Engineer: What is the target?

Analyst: Profilin from Rhodosorus marinus, a member of a family of actin-binding proteins. The site spans a helix near its C-terminus and neighbouring strands and loops.

Engineer: The target sequence is: MGGKDPKLEKKLIAAASDWKRAVVFTEEKVLASNWEVQISDLKPFCTAFRDRDATIAAGFDLQADHFDVNRWHDDYSPMLANGRRGDALSGEGIALAKMGTTFVLVTFTYPVVSALAMSQLRDFCRAEFSS

The starting design, a 90-residue minibinder, is: MDETTREFIELIEAVAKYSIQFAILLAAILAAYKIYKRRAESELSEQEKKSFLEYLVDDVEMAFFGFFKEYSDEEIERKFDRLIELLKSL

Backbone model:
Amino acid sequence: MGGKDPKLEKKLIAAASDWKRAVVFTEEKVLASNWEVQISDLKPFCTAFRDRDATIAAGFDLQADHFDVNRWHDDYSPMLANGRRGDALSGEGIALAKMGTTFVLVTFTYPVVSALAMSQLRDFCRAEFSS
Amino acid sequence: MDETTREFIELIEAVAKYSIQFAILLAAILAAYKIYKRRAESELSEQEKKSFLEYLVDDVEMAFFGFFKEYSDEEIERKFDRLIELLKSL
């Protein structure tokens, strides 16, 4: 049962005005989401920050969509990785954040740019999961 | 929307009459600048500043590579209009 935390899901949806897909999850379950997604779709993201070179080489697969990973930052919290699929002005960005045991994954499409989406993701993680 | 941003949008729209691709690049640079200014007032660590600048460069590079993509007149005009709407919201 996705969206097991309705208070968090309300906050995610409010924060996600510029994001296309957004999900908060742990290794075990989806906590909040704005689209149909199962924890089995997200398990590969749970180990992304354990092996940088493997992650960059493999890219991200979200359901049927493959993204190249091109930015990866593990030296501050939340840890962040950023990728893209498709063409320069018509593609889709993806971002993964890890803060403690909690992950947030978002996608965003033109005209939303990485600098905006990544800043919003960092701010959301820090507001909701800082301790 | 502040007055300076309105004036720049008017200039960008004038440029679009001659080259919509160049207007899109200018709009992307202005968006990057506004996002930078908004975040420059935040307290960011050195690592966060570096990451943020990388994202800004990536965004401008993507607009630049859009020059070399063939879009129909309708597609490119829609991309321009949507980027202008983002600018107005920043």

Analyst: All structures and binding outcomes here come from computation, not experiment. Each variant is compared with the working design, the best so far, and every mutation is in the binder.

Engineer: Leu83 only grazes target Tyr110 and Pro111. What does Leu83Trp do?

Analyst: It is predicted to destabilize the complex. Tryptophan hydrogen-bonds to target Tyr110 and lies against Pro111 and Val113, but binder Lys69 loses its salt bridge to target Asp87. The larger ring may disturb contacts elsewhere.

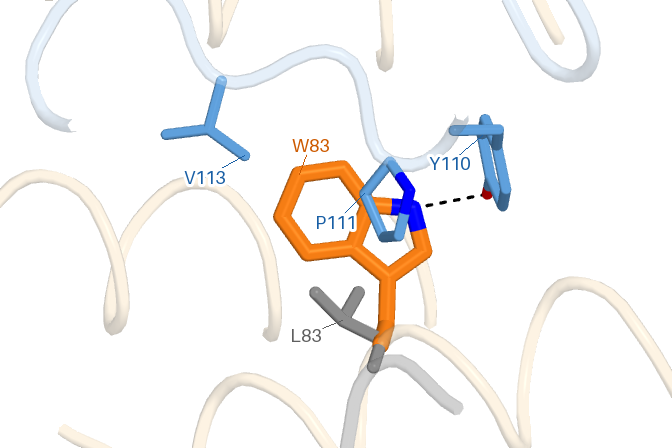
Leu83Trp, with the old side chain gray, the new one orange, and target Tyr110, Pro111 and Val113 blue. Dashes in these pictures mark polar contacts in a single prediction; the discussion ignores those that don't recur across predictions.

Engineer: Tyr71 rests against target Leu89. How does Tyr71Ser fare?

Analyst: It is a far poorer predicted binder. Serine makes no lasting target contact, and the binder's Lys69 bridge goes too. The ring probably anchors this loop on the exposed leucine.

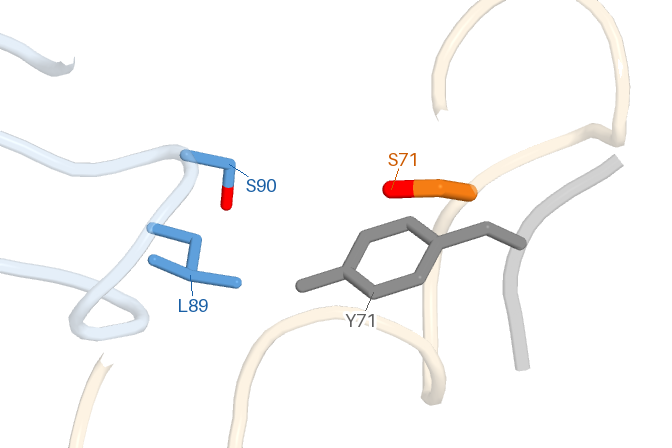
Tyr71Ser beside target Leu89 and Ser90.

Engineer: And Tyr55Asp? The tyrosine touches target Arg71, Ser114, Ala115 and Met118.

Analyst: That is predicted to be severely damaging. Aspartate forms a salt bridge with target Arg71 but gives up the other contacts. A charge pair apparently cannot replace the ring's broad coverage.

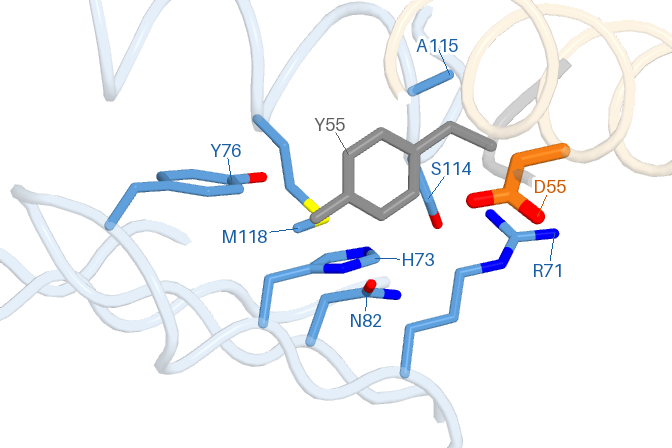
Tyr55Asp among target Arg71, Ser114, Ala115 and Met118.

Engineer: Leu56 sits against target Ala115. What about Leu56Ala?

Analyst: The prediction is a greatly destabilized complex. Alanine no longer reaches the target, and the shorter side chain may leave a gap or weaken support between the binder's helices.

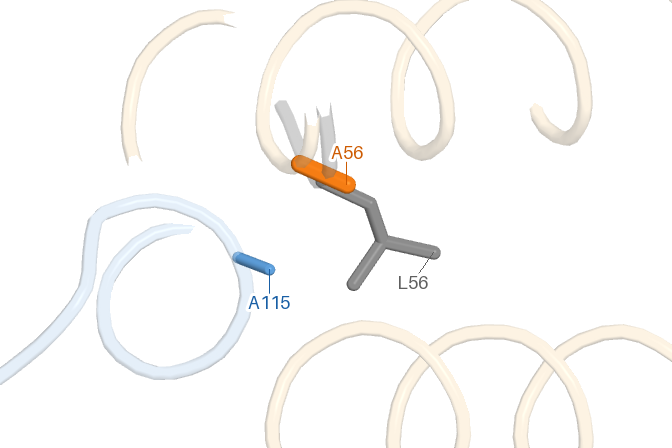
Leu56Ala near target Ala115.

Engineer: Ile35 also meets target Ala115. What happens with Ile35Val?

Analyst: It is a better predicted binder and becomes the working design. Valine contacts target Leu116, while binder Met62 picks up target Leu89 and Tyr110, though some other contacts lapse. Removing one carbon may let the helices settle more comfortably.

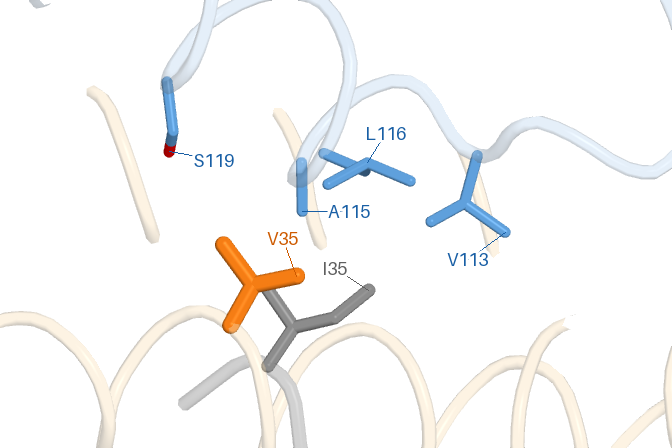
Ile35Val with target Val113, Ala115, Leu116 and Ser119.

Engineer: Ala63 just brushes target Leu89. How about Ala63Pro?

Analyst: It is predicted to destabilize the complex strongly. Proline makes no steady target contact, and binder Lys69 parts from target Asp87. Lacking a backbone hydrogen to donate, proline probably distorts the third helix and the following loop.

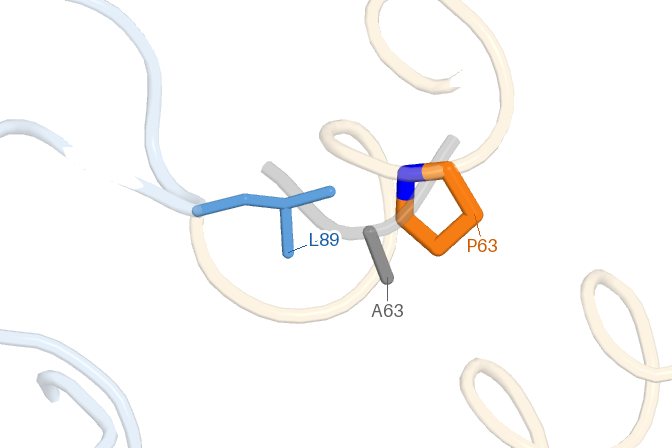
Ala63Pro near target Leu89.

Engineer: Phe80 has only marginal contact with target Tyr110. What does Phe80Ile do?

Analyst: It gives a poorer predicted binder. Isoleucine stays clear of the target and nothing else shifts, so the contacts offer little explanation. The ring may support the binder's own fold.

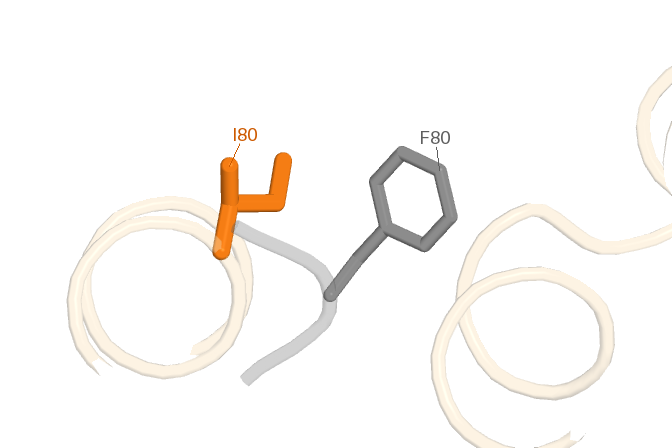
Phe80Ile, with the old binder laid onto the new pose and no target residue close enough to draw.

Engineer: Leu44, in a loop, skims target Arg122. And Leu44Asp?

Analyst: That is predicted to stabilize the complex, so it joins Ile35Val in the working design. Aspartate forms a salt bridge with target Arg126, and binder Arg39 gains hydrogen bonding to target Ser119. An acid likely suits this arginine-rich edge better than a hydrocarbon.

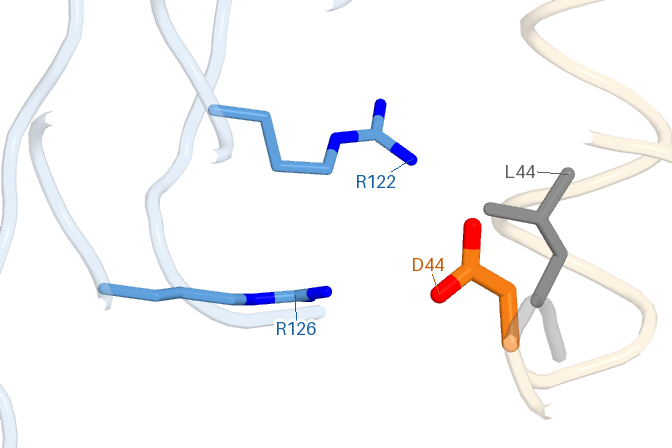
Leu44Asp beside target Arg122 and Arg126.

Engineer: Phe52 now lies against target Met118, Ser119 and Arg122. What about Phe52Glu?

Analyst: The mutation is predicted to be highly damaging. Glutamate pairs with target Arg122 but loses the ring's packing. This spot seems to need nonpolar bulk more than charge.

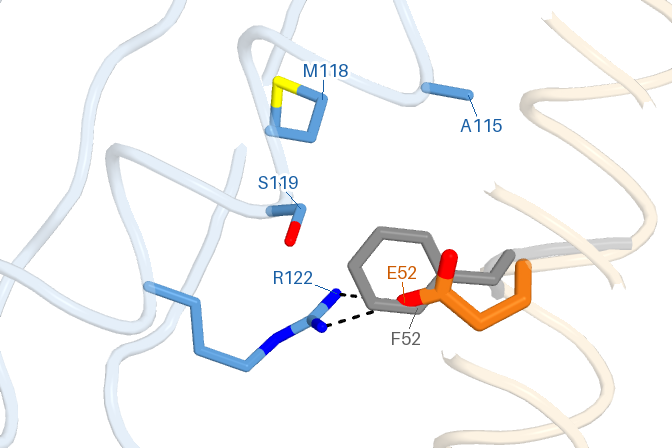
Phe52Glu with target Ala115, Met118, Ser119 and Arg122.

Engineer: Tyr55 currently touches target Arg71, His73, Ala115 and Met118. How does Tyr55Trp do?

Analyst: It is a poorer predicted binder. Tryptophan reaches target Leu80 and hydrogen-bonds to Asn82, but binder Phe52 shifts off target Met118 and Ser119, and binder Asp44 loses its bridge. Taken with the aspartate variant, this suggests that tyrosine's size and shape fit best.

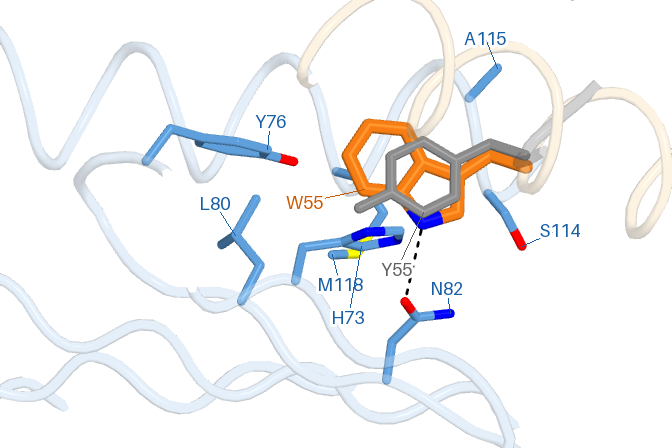
Tyr55Trp among target His73, Leu80, Asn82, Ser114 and Met118.

Engineer: Glu48 leans on target Tyr76 and Arg122 and forms a salt bridge with Arg126. What of Glu48Asp?

Analyst: The complex is predicted to be much less stable. Aspartate bridges both arginines but leaves target Tyr76, and binder Asp44 loses target Arg126. Glutamate's extra length may let both acids share that arginine.

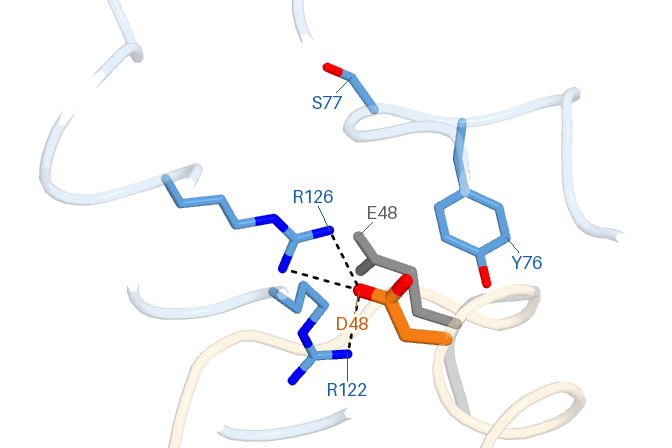
Glu48Asp with target Tyr76, Arg122 and Arg126.

Engineer: Asp58 makes a salt bridge with target Arg71. What does Asp58Tyr do?

Analyst: It yields a much poorer predicted binder. Tyrosine hydrogen-bonds to target Asn70 and touches Arg71 and Ser114, which apparently does not repay the lost charge pair.

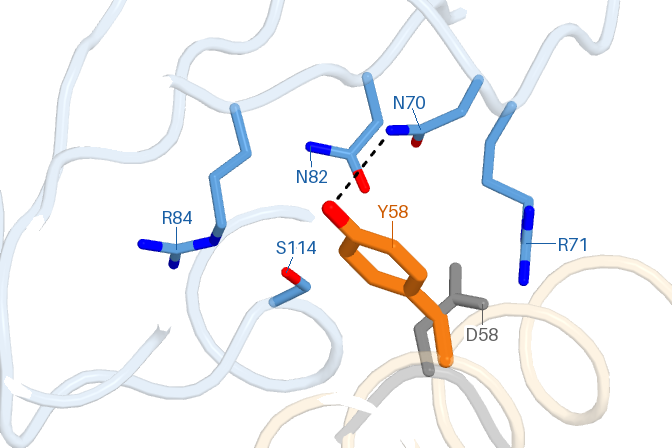
Asp58Tyr near target Asn70, Arg71 and Ser114.

Engineer: Ile24 lightly touches target Leu89 and Tyr110. And Ile24Val?

Analyst: It is predicted to be tolerated, with essentially no change, and is not carried forward. Valine keeps the same faint contacts, so the missing carbon probably matters little.

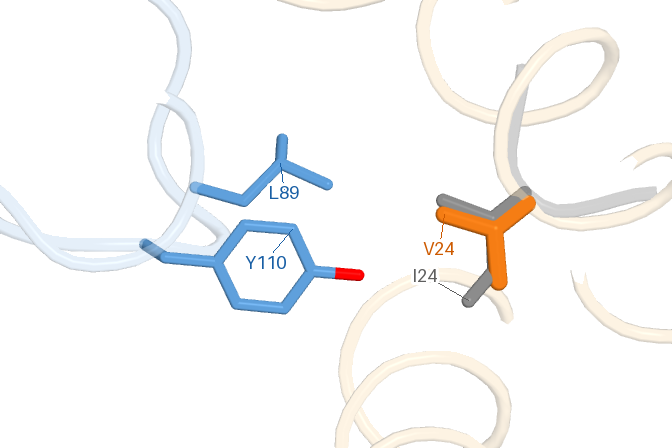
Ile24Val near target Leu89 and Tyr110.

Engineer: Ala31 has no regular contact with the target. How does Ala31Asn fare?

Analyst: It is predicted to be very damaging. Asparagine only brushes target Val113, while binder Asp44 loses its bridge and binder Lys79 its packing against target Leu89. A larger, polar group may fit badly in this nonpolar neighbourhood.

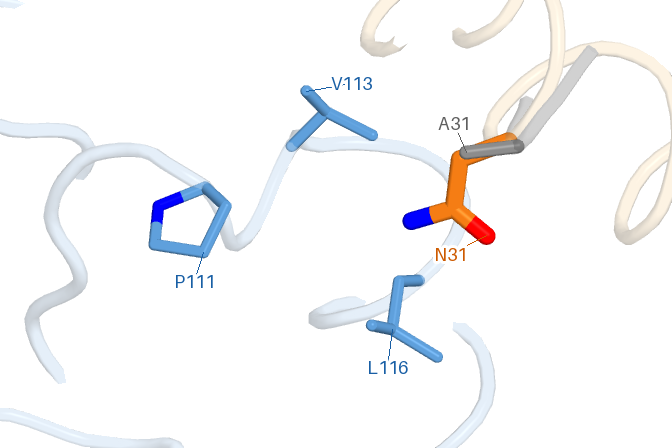
Ala31Asn facing target Pro111, Val113 and Leu116.

Engineer: Lys79 lies along target Leu89 and Tyr110, with backbone-involving hydrogen bonds to both. What about Lys79Trp?

Analyst: It is predicted to destabilize the complex. Tryptophan still touches both residues, but the hydrogen bonds disappear, which is the likely cost.

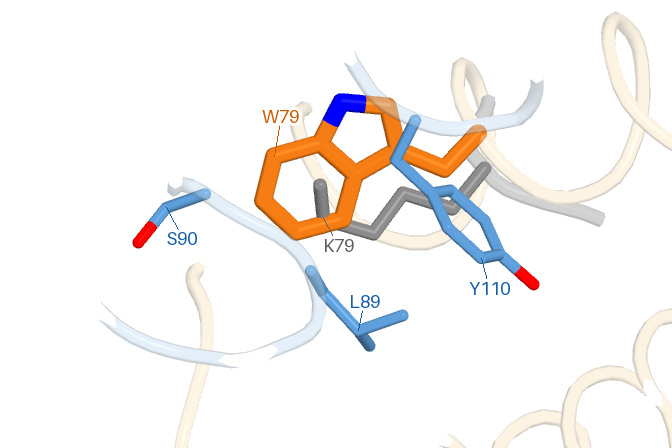
Lys79Trp with target Leu89, Ser90 and Tyr110.

Engineer: Arg39 hydrogen-bonds to target Ser119 and forms a salt bridge with Asp123. What happens with Arg39Leu?

Analyst: The variant is a far poorer predicted binder. Leucine still touches target Ser119 but can supply neither polar interaction, and those probably secure this end of the interface.

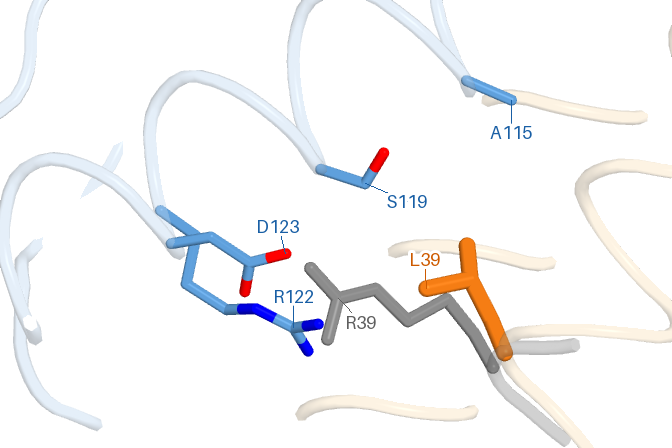
Arg39Leu beside target Ser119, Arg122 and Asp123.

Engineer: Glu54 has a salt bridge with target Arg71 and a hydrogen bond to His73. And Glu54Tyr?

Analyst: Predicted binding is about unchanged, and the working design stays as it is. Tyrosine rests against target Arg71 without either polar link. Perhaps binder Asp58 already supplies the charge that arginine needs.

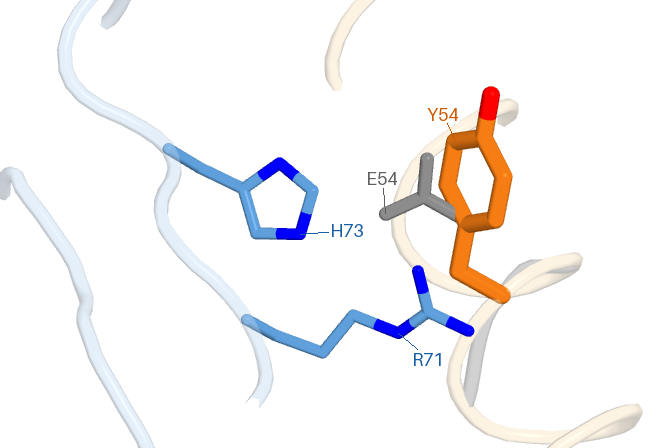
Glu54Tyr with target Arg71 and His73.

Engineer: Which design comes out best overall?

Analyst: Ile35Val + Leu44Asp, a far better predicted binder than the start, with a confidently modelled interface. Its sequence is: MDETTREFIELIEAVAKYSIQFAILLAAILAAYKVYKRRAESEDSEQEKKSFLEYLVDDVEMAFFGFFKEYSDEEIERKFDRLIELLKSL

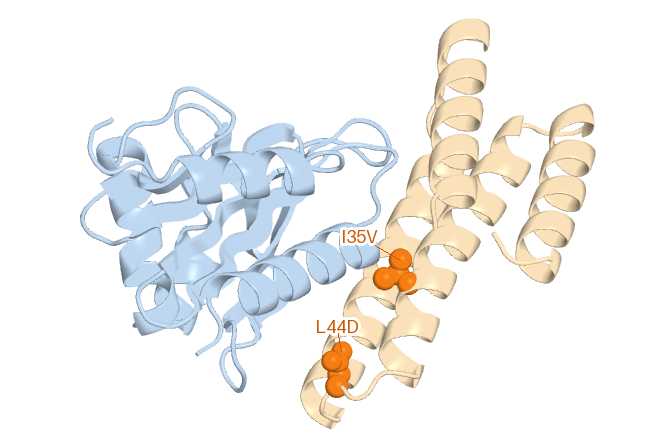
The final complex, with the target pale blue, the binder pale orange, and the side chains changed by Ile35Val + Leu44Asp as orange spheres.

Engineer: So what does this target want from a binder?

Analyst: The predictions favor a closely fitted, largely nonpolar centre. Against the target helix carrying Ala115, Leu116 and Met118, that means binder Phe52 and Tyr55, supported by Leu56, a compact Val35 and a small Ala31. At the target loop around Leu89 and Tyr110, they favor binder Tyr71 for packing and Lys79 for hydrogen bonding.

Around that centre, they favor complementary charges of suitable length: binder Asp44 and Glu48 for target Arg126, binder Asp58 for target Arg71, and binder Arg39 for target Asp123. Binder positions 24 and 54 look more forgiving.

They disfavor trading the central rings for acids, shortening binder Glu48 or Leu56, replacing Phe80 with isoleucine, putting proline in the third helix, and adding tryptophan at binder positions 55, 79 or 83. A new contact is a poor bargain in these models when it displaces well-placed ones.